User: The target is a GyrI-like domain-containing protein from an unclassified Neochlamydia.

Target sequence: MLKTIIQLPEIKLVGITSRTNNSLEKDPSSAKISSTIQTYFQGACSEKILYRAKPGITHCVYTDYESDLKGDYTYFIGEEVSKFAEMAEGFSALVIPARNYVKFTSNPGTLPSLCINMWQEIWSMSAQDLGGEREYLADFEIYDDRASNHQNAILDIYIGIKSENQRPSCT

Starting binder: QKFSDEQFPMILAKIFFNIAATIKEGPNSPDAKSDFREILEYVKYIYEKAGDDDDSIKEYIRSLMRYLERLLNQ

Folding the sequences together gives this model.
Amino acid sequence: MLKTIIQLPEIKLVGITSRTNNSLEKDPSSAKISSTIQTYFQGACSEKILYRAKPGITHCVYTDYESDLKGDYTYFIGEEVSKFAEMAEGFSALVIPARNYVKFTSNPGTLPSLCINMWQEIWSMSAQDLGGEREYLADFEIYDDRASNHQNAILDIYIGIKSENQRPSCT
Amino acid sequence: QKFSDEQFPMILAKIFFNIAATIKEGPNSPDAKSDFREILEYVKYIYEKAGDDDDSIKEYIRSLMRYLERLLNQ
């Protein structure tokens, strides 16, 4: 997979969320991510989002970390909007902050293993390999039209990092 | 070989995302049926990798296998 450091502007998203942790997610009676995803697609939630900037492009975001992956975090699924407006019941607004991110672009491959293998490779990286220490602010997958064929997909994953630009004492 | 406790919930999330996305696009097309078969084979692989240290995870994965089998048979 290709790895590059990129500065992104702020991204406004609308979608649905759940607050969870990995202990809850291991038990089917308490898991929240699968039901959030199922609600999103089966409830046609994308059709209810006003002012979609890039209709049909799904963002899956891990954010609002209590700590690292060992604490509570928020899972979000939704789409980018050009502006916030009145939202239907159960919808949330999310702002991905303007930051430096490490962007990983996959080689062509088959979902879901493509995405899982990307994350496994990312988790094996040191801060030096990654290009910075993980910030645990927002980490996200973007499913655009290159991901629509699940047997020949290209996927982008963005990892938030602490960078030299975010430390004002560095010159 | 084994997935860490932090990795396994995210792996399950990616599996379920692809199932749900495939259903949204039209679950009865030949392309959708092919996708469900590929996902099912991957889920079987994950089941064998899960180890014996968490019966609730293996039961979750078994329920996913049954769900995929139903989708293939409709």

Advisor: Every structure and every effect on binding described here comes from computation, not from experiment.

User: What does p.Met10Phe do in the binder's first helix?

Advisor: Predicted affinity is essentially unchanged, so the starting design remains the reference. Met10 packs against the target's Trp119 and Trp123. Phenylalanine keeps Trp123 but exchanges Trp119 for Tyr62 and Leu69, apparently an even trade of hydrophobic surfaces.

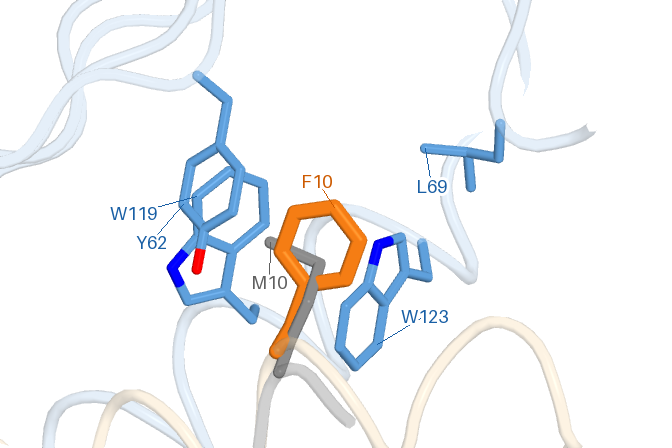
Binder p.Met10Phe beside target Tyr62, Leu69, Trp119 and Trp123, with the old side chain gray, the new one orange and target residues blue. The close-ups each come from a single predicted structure, whose polar contacts are dashed; a bond that most other predictions lack is treated as absent in the text.

User: And p.Phe17Thr, further along that helix?

Advisor: Predicted affinity decreases, and the mutation is dropped. Phe17 fills a largely hydrophobic pocket formed by the target's Ile37, Phe41, Thr58, Cys60, Ile77 and Tyr143. The small, polar threonine only grazes it. New hydrogen bonds from binder Asn18 and Asp35 to target His150 seem not to compensate.

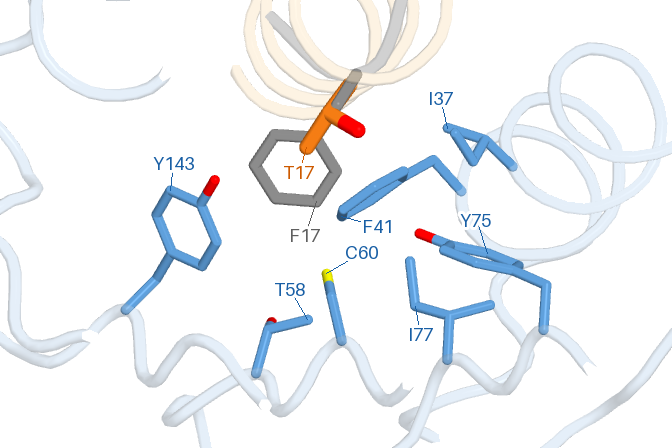
Binder p.Phe17Thr with target Ile37, Phe41, Cys60, Ile77 and Tyr143.

User: How does p.Phe3Thr + p.Ala21Ile fare?

Advisor: There is little change in predicted affinity, and the reference stays. In the binder's N-terminal loop, Thr3 gives up the contact Phe3 makes with target Gln120. In the first helix, Ile21 rests on target Phe41 just as alanine does. Binder Glu25 and Asp35 gain hydrogen bonds to target His150, so small gains and losses may cancel.

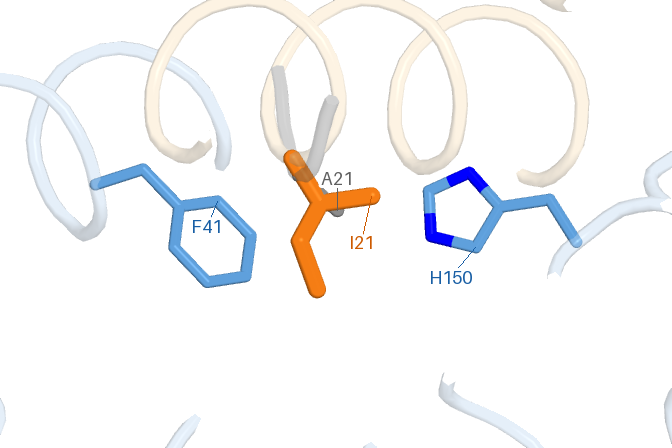
Binder p.Ala21Ile with target Phe41 and His150.

User: What about p.Pro9Gly + p.Glu38Gln?

Advisor: The pair decreases predicted affinity and is discarded. Pro9, early in the first helix, sits against the target's Asn22, Glu25 and Lys26. Glycine loses most of that contact and makes the backbone more flexible. In the second helix, Gln38 picks up target Thr110. Losing the proline is a plausible cause, but neither mutation appears alone.

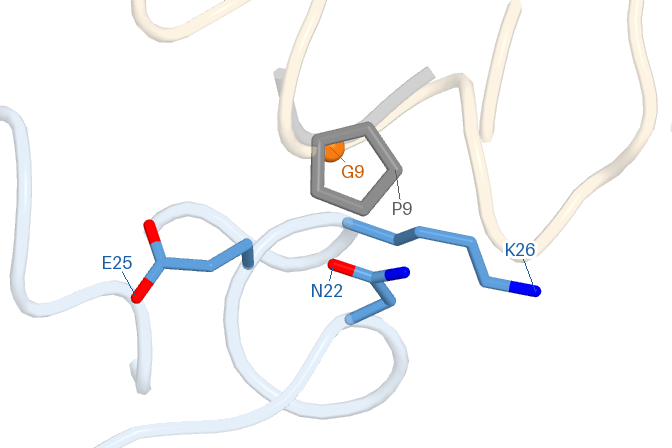
Binder p.Pro9Gly with target Asn22, Glu25 and Lys26.

User: Does p.Glu6Arg make a difference?

Advisor: Predicted affinity holds about level, so it is not adopted. Glu6, near the start of the first helix, only brushes the target's Asn22, Leu69 and Lys70. Arginine lies against Leu69 and Trp123. Since even reversing the charge has so little effect, this position looks peripheral.

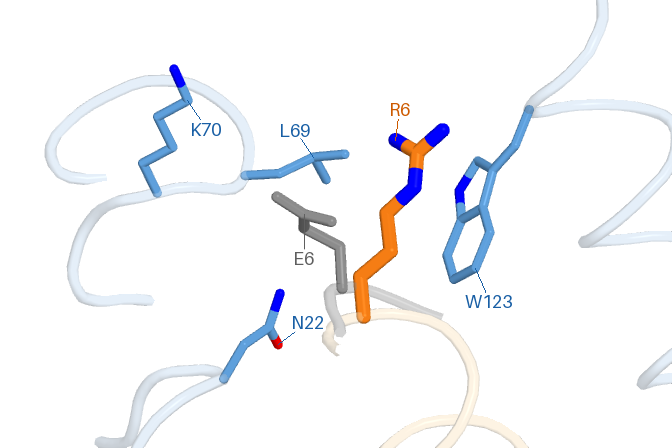
Binder p.Glu6Arg with target Asn22, Leu69, Lys70 and Trp123.

User: What happens with p.Glu6Met + p.Phe16Leu?

Advisor: Predicted affinity decreases sharply, and both are dropped. Met6 packs against the target's Asn22 and Trp123. Midway along the same helix, Phe16 covers target Ser34 and Gln38, whereas leucine reaches only Ser34. Position 6 tolerates arginine, which casts suspicion on the loss of the aromatic ring. Still, the mutations are not separated, and these modest contact changes hardly explain so large a drop.

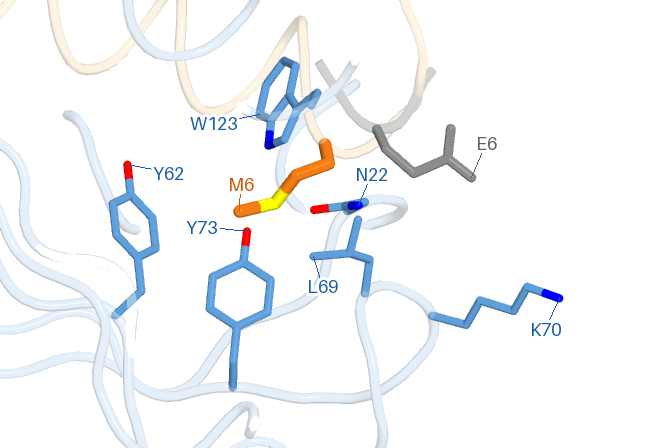
Binder p.Glu6Met with target Asn22, Leu69, Lys70 and Trp123.

User: And p.Ile11Val?

Advisor: This leaves predicted affinity about where it was, and the reference is unchanged. Valine is one carbon smaller, yet it keeps the first helix in contact with target Ile116 and also meets Trp123. Either branched hydrophobic residue appears adequate here.

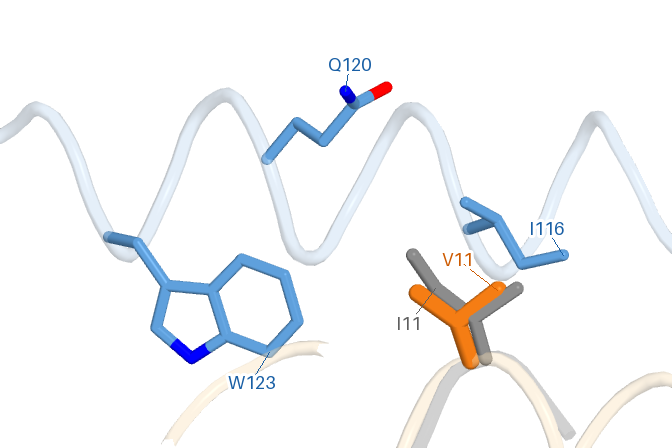
Binder p.Ile11Val with target Ile116, Gln120 and Trp123.

User: What does p.Glu38Thr do in the second helix?

Advisor: Predicted affinity increases, and this variant becomes the reference. Glu38 scarcely reaches target Gln151, while threonine forms a hydrogen bond with it. Binder Ser34 loses its own bond to Gln151 in the process. A short, neutral side chain may simply fit this spot better than a long, charged one.

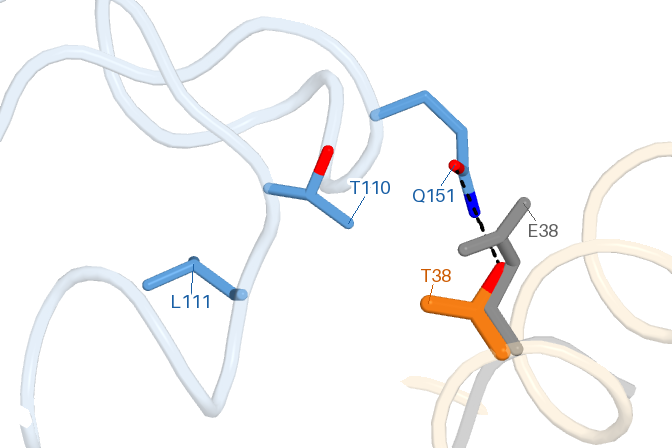
Binder p.Glu38Thr with target Thr110, Leu111 and Gln151.

User: On that background, what about p.Phe17Met + p.Tyr42Phe?

Advisor: The result is a decrease in predicted affinity, so neither is kept. Met17 retains most of the pocket but misses target Ile77, and binder Ala21 comes away from target Phe41. In the second helix, Phe42 contacts the target's Ser113 and Ile116, as tyrosine does. Flexible methionine may fill the pocket less well than a flat ring, though the missing hydroxyl at 42 could also contribute.

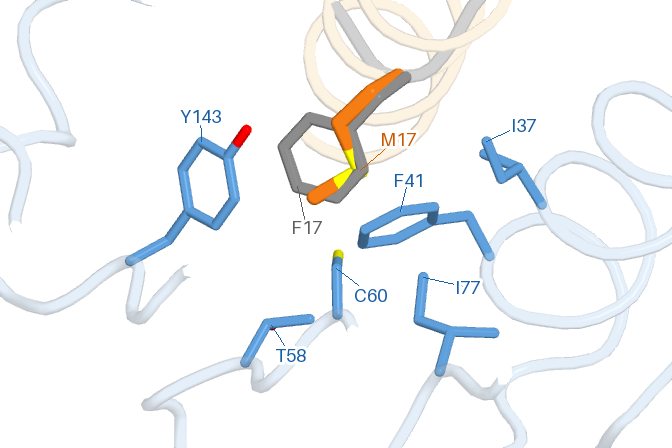
Binder p.Phe17Met with target Ile37, Phe41, Cys60, Ile77 and Tyr143.

User: How about p.Gln1Ser + p.Ser34Glu?

Advisor: Together they increase predicted affinity, giving a new reference. Neither residue at the binder's N-terminus makes a lasting target contact. In the second helix, Glu34 lies against target Gln151, which serine now only skims. Elsewhere, binder Glu6 settles onto target Leu69 and Trp123, and binder Phe8 onto target Lys26. The longer reach of Glu34 is a reasonable explanation, although the gain belongs to the pair.

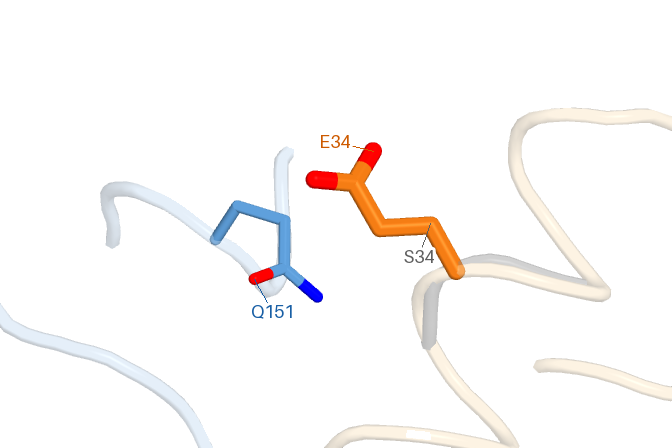
Binder p.Ser34Glu with target Gln151.

User: What comes of p.Ala21Arg?

Advisor: Predicted affinity hardly moves, and alanine stays. Arginine keeps the contact with target Phe41 and adds hydrogen bonds to the target's His150 and Ala147 backbone, while binder Asn18 loses target Leu111. The new bonds may only repay the cost of immobilizing a long side chain and displacing its water.

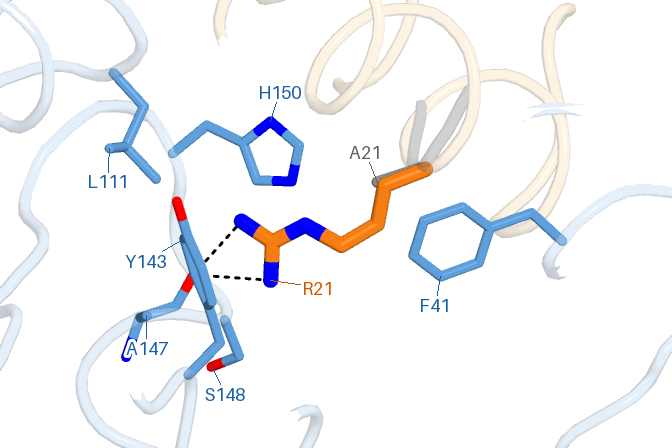
Binder p.Ala21Arg with target Phe41, Ala147 and His150.

User: And p.Gln7His + p.Lys14His, both in the first helix?

Advisor: Predicted affinity decreases, so the reference stands. His7 touches target Trp123 just as glutamine does. Lys14 runs along the target's Cys115 and Ile116, hydrogen-bonds to Tyr62 and forms a salt bridge with Glu141. Histidine, shorter and mostly uncharged, keeps the packing but loses the Tyr62 bond and offers Glu141 only a hydrogen bond. That is the likelier cause, though it is not isolated.

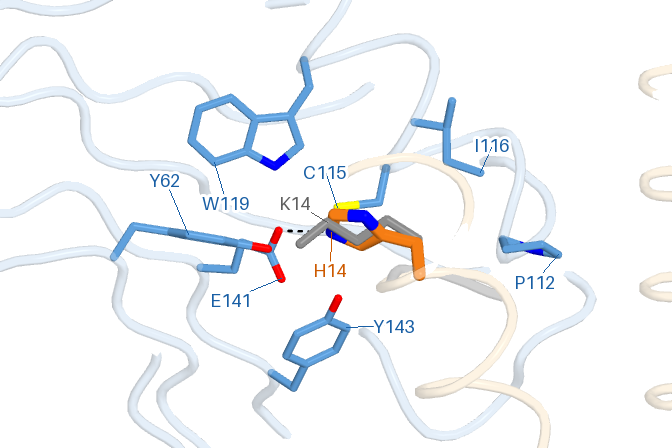
Binder p.Lys14His with target Tyr62, Cys115, Ile116 and Glu141.

User: What is the effect of p.Asp5Glu + p.Ala20Gln?

Advisor: Predicted affinity is much the same, and the pair is not carried forward. Glu5 preserves the salt bridge from the binder's N-terminal loop to target Lys26. In the first helix, Gln20 extends beyond target Phe41 to Ile37 and Gln38 and hydrogen-bonds to Gln42. Binder Glu6 and Phe8 lose their packing, however, which may offset those gains.

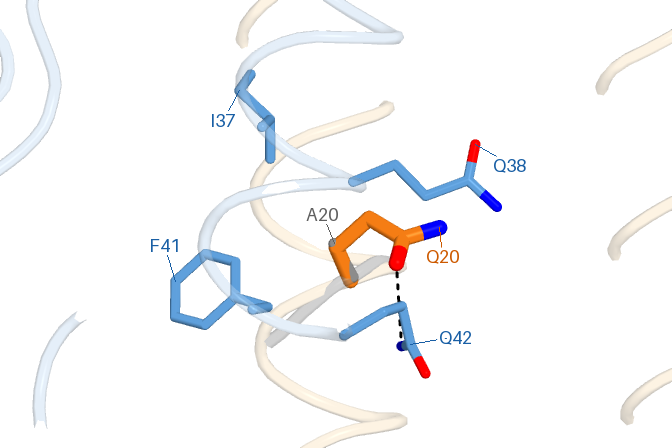
Binder p.Ala20Gln with target Ile37, Gln38, Phe41 and Gln42.

User: How does p.Met10Gln + p.Glu25Lys compare?

Advisor: It decreases predicted affinity and is set aside. In the reference, Met10 lies against the target's Ile116, Trp119 and Trp123. Glutamine hydrogen-bonds to target Tyr62 but keeps only Trp123 of those partners. Later in that helix, Lys25 bonds to the backbone of target Ser148, where glutamate has no stable contact. A polar amide probably suits the greasy patch poorly, though the charge reversal may share the blame.

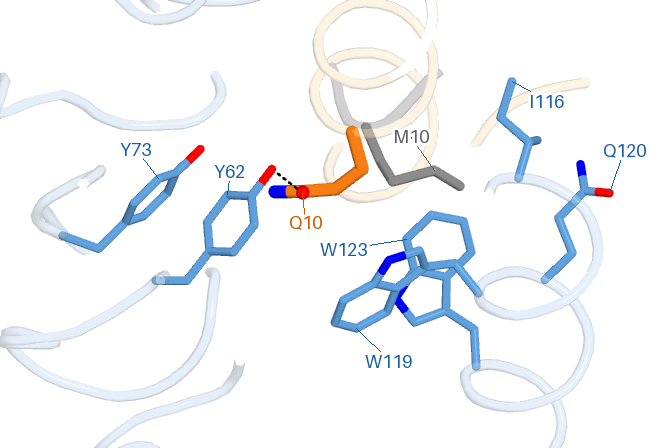
Binder p.Met10Gln with target Tyr62, Ile116, Trp119 and Trp123.

User: What about p.Phe17Val?

Advisor: Predicted affinity decreases here, and phenylalanine is retained. Valine touches the target's Ile37 and Tyr143 but loses Phe41, Thr58, Cys60 and Ile77. Since both nonpolar valine and polar threonine fall short, the pocket appears to need bulk and reach as well as hydrophobicity.

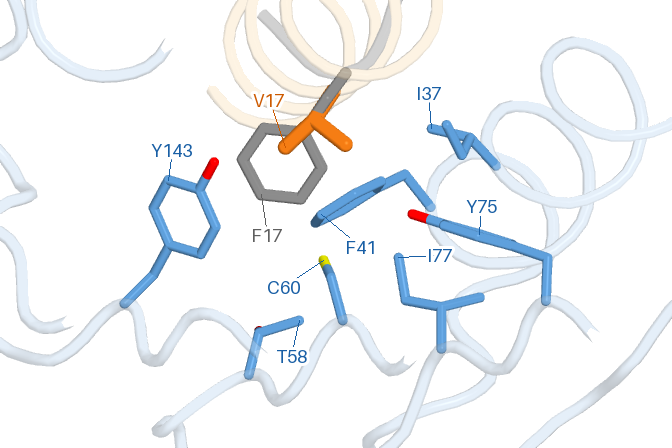
Binder p.Phe17Val with target Ile37, Phe41, Cys60, Ile77 and Tyr143.

User: And p.Tyr42Phe + p.Tyr67Arg?

Advisor: This variant has decreased predicted affinity and is not kept. Phe42 holds on to the target's Ser113 and Ile116 and adds Pro112. In the third helix, position 67 only grazes target Gln38 with either side chain. The contacts do not explain the decrease. Both variants with Phe42 fare worse, but each carries another mutation, so a role for the hydroxyl remains uncertain.

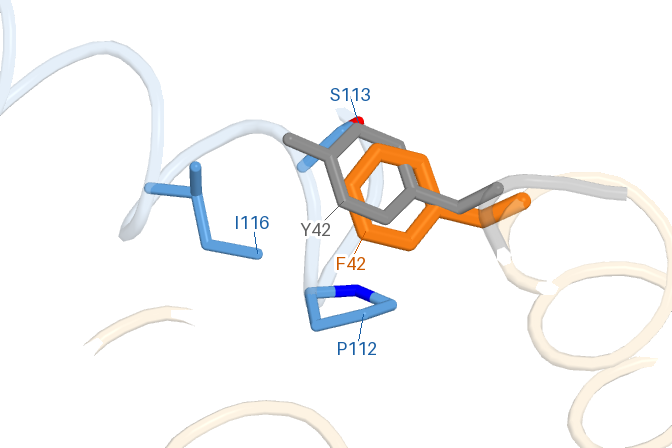
Binder p.Tyr42Phe with target Pro112, Ser113 and Ile116.

User: What does p.Met10Ile do?

Advisor: Predicted affinity decreases, so methionine stays. Isoleucine keeps the target's Trp119 and Trp123 but trades Ile116 for Tyr62. Binder Lys14 also loses its hydrogen bond to Tyr62, and binder Pro9 leaves target Lys26. Because phenylalanine is tolerated in the starting design, shape may be the issue: branching next to the backbone could disturb the neighboring contacts.

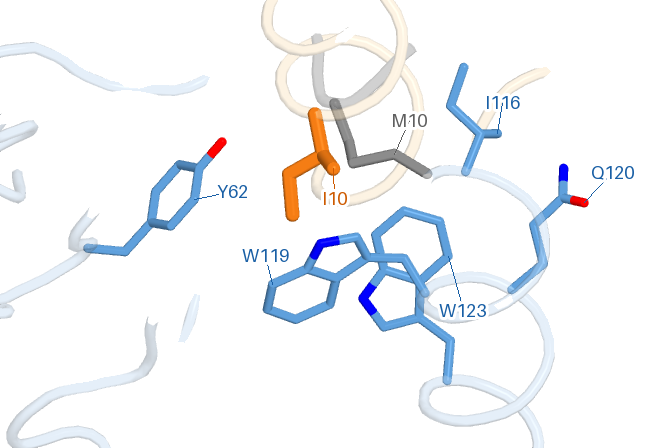
Binder p.Met10Ile with target Tyr62, Ile116, Trp119 and Trp123.

User: How does p.Asp35Thr + p.Tyr60Asn turn out?

Advisor: Predicted affinity decreases, and neither is adopted. In the second helix, Thr35 keeps aspartate's packing on target His150 and hydrogen bond to Gln151. In the third, Tyr60 spans the target's Lys26, Asp27 and Pro28, whereas the smaller asparagine reaches only Pro28. That lost coverage may outweigh new bonds from binder Asn18 and Thr22 to His150, although losing the charge at 35 could matter too.

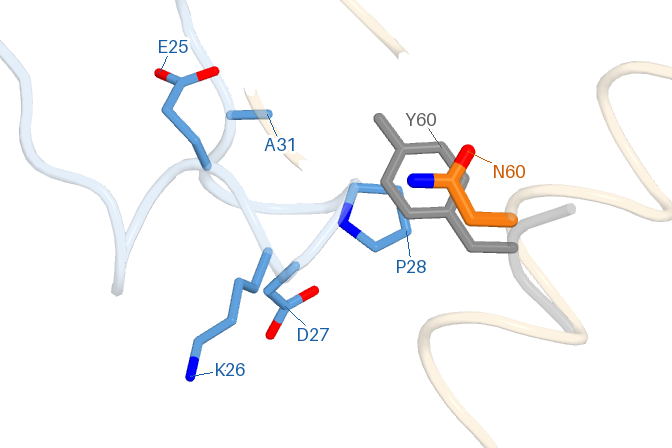
Binder p.Tyr60Asn with target Lys26, Asp27 and Pro28.

User: Which design is best overall, and what does this target want?

Advisor: The best carries p.Gln1Ser + p.Ser34Glu + p.Glu38Thr, with higher predicted affinity than the start and a confidently modelled interface.

Final binder: SKFSDEQFPMILAKIFFNIAATIKEGPNSPDAKEDFRTILEYVKYIYEKAGDDDDSIKEYIRSLMRYLERLLNQ

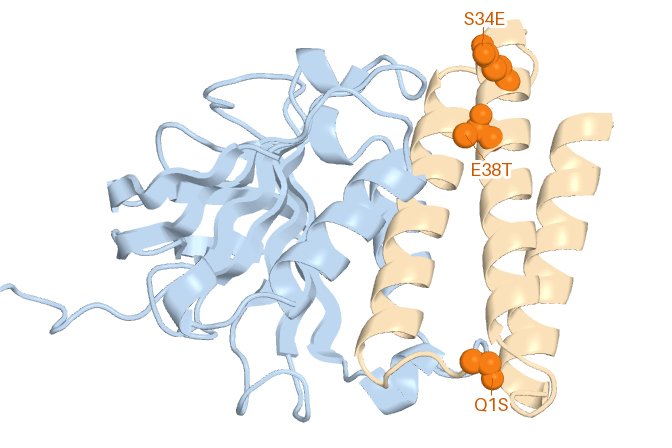
The final complex, with the target pale blue, the binder pale orange and side chains that differ from the start as orange spheres.

The predictions favor preserving the binder's first helix, which carries most of the interface. Position 17 wants a large aromatic side chain for the pocket around target Ile37, Phe41 and Tyr143. Position 10 wants methionine, or perhaps phenylalanine, beside target Trp123. Paired mutations also suggest keeping Lys14 for its salt bridge to target Glu141, along with the rings of binder Pro9, Phe16, Tyr42 and Tyr60.

The predicted gains center on the second helix facing target Gln151, with a short hydrogen-bonding threonine at 38 and, less certainly, a longer glutamate at 34. Binder positions 6, 11 and 21 allow some variation.

The predictions argue against small residues at 17, against isoleucine and probably polar residues at 10, and against giving up established packing for extra hydrogen bonds at the edge of the site.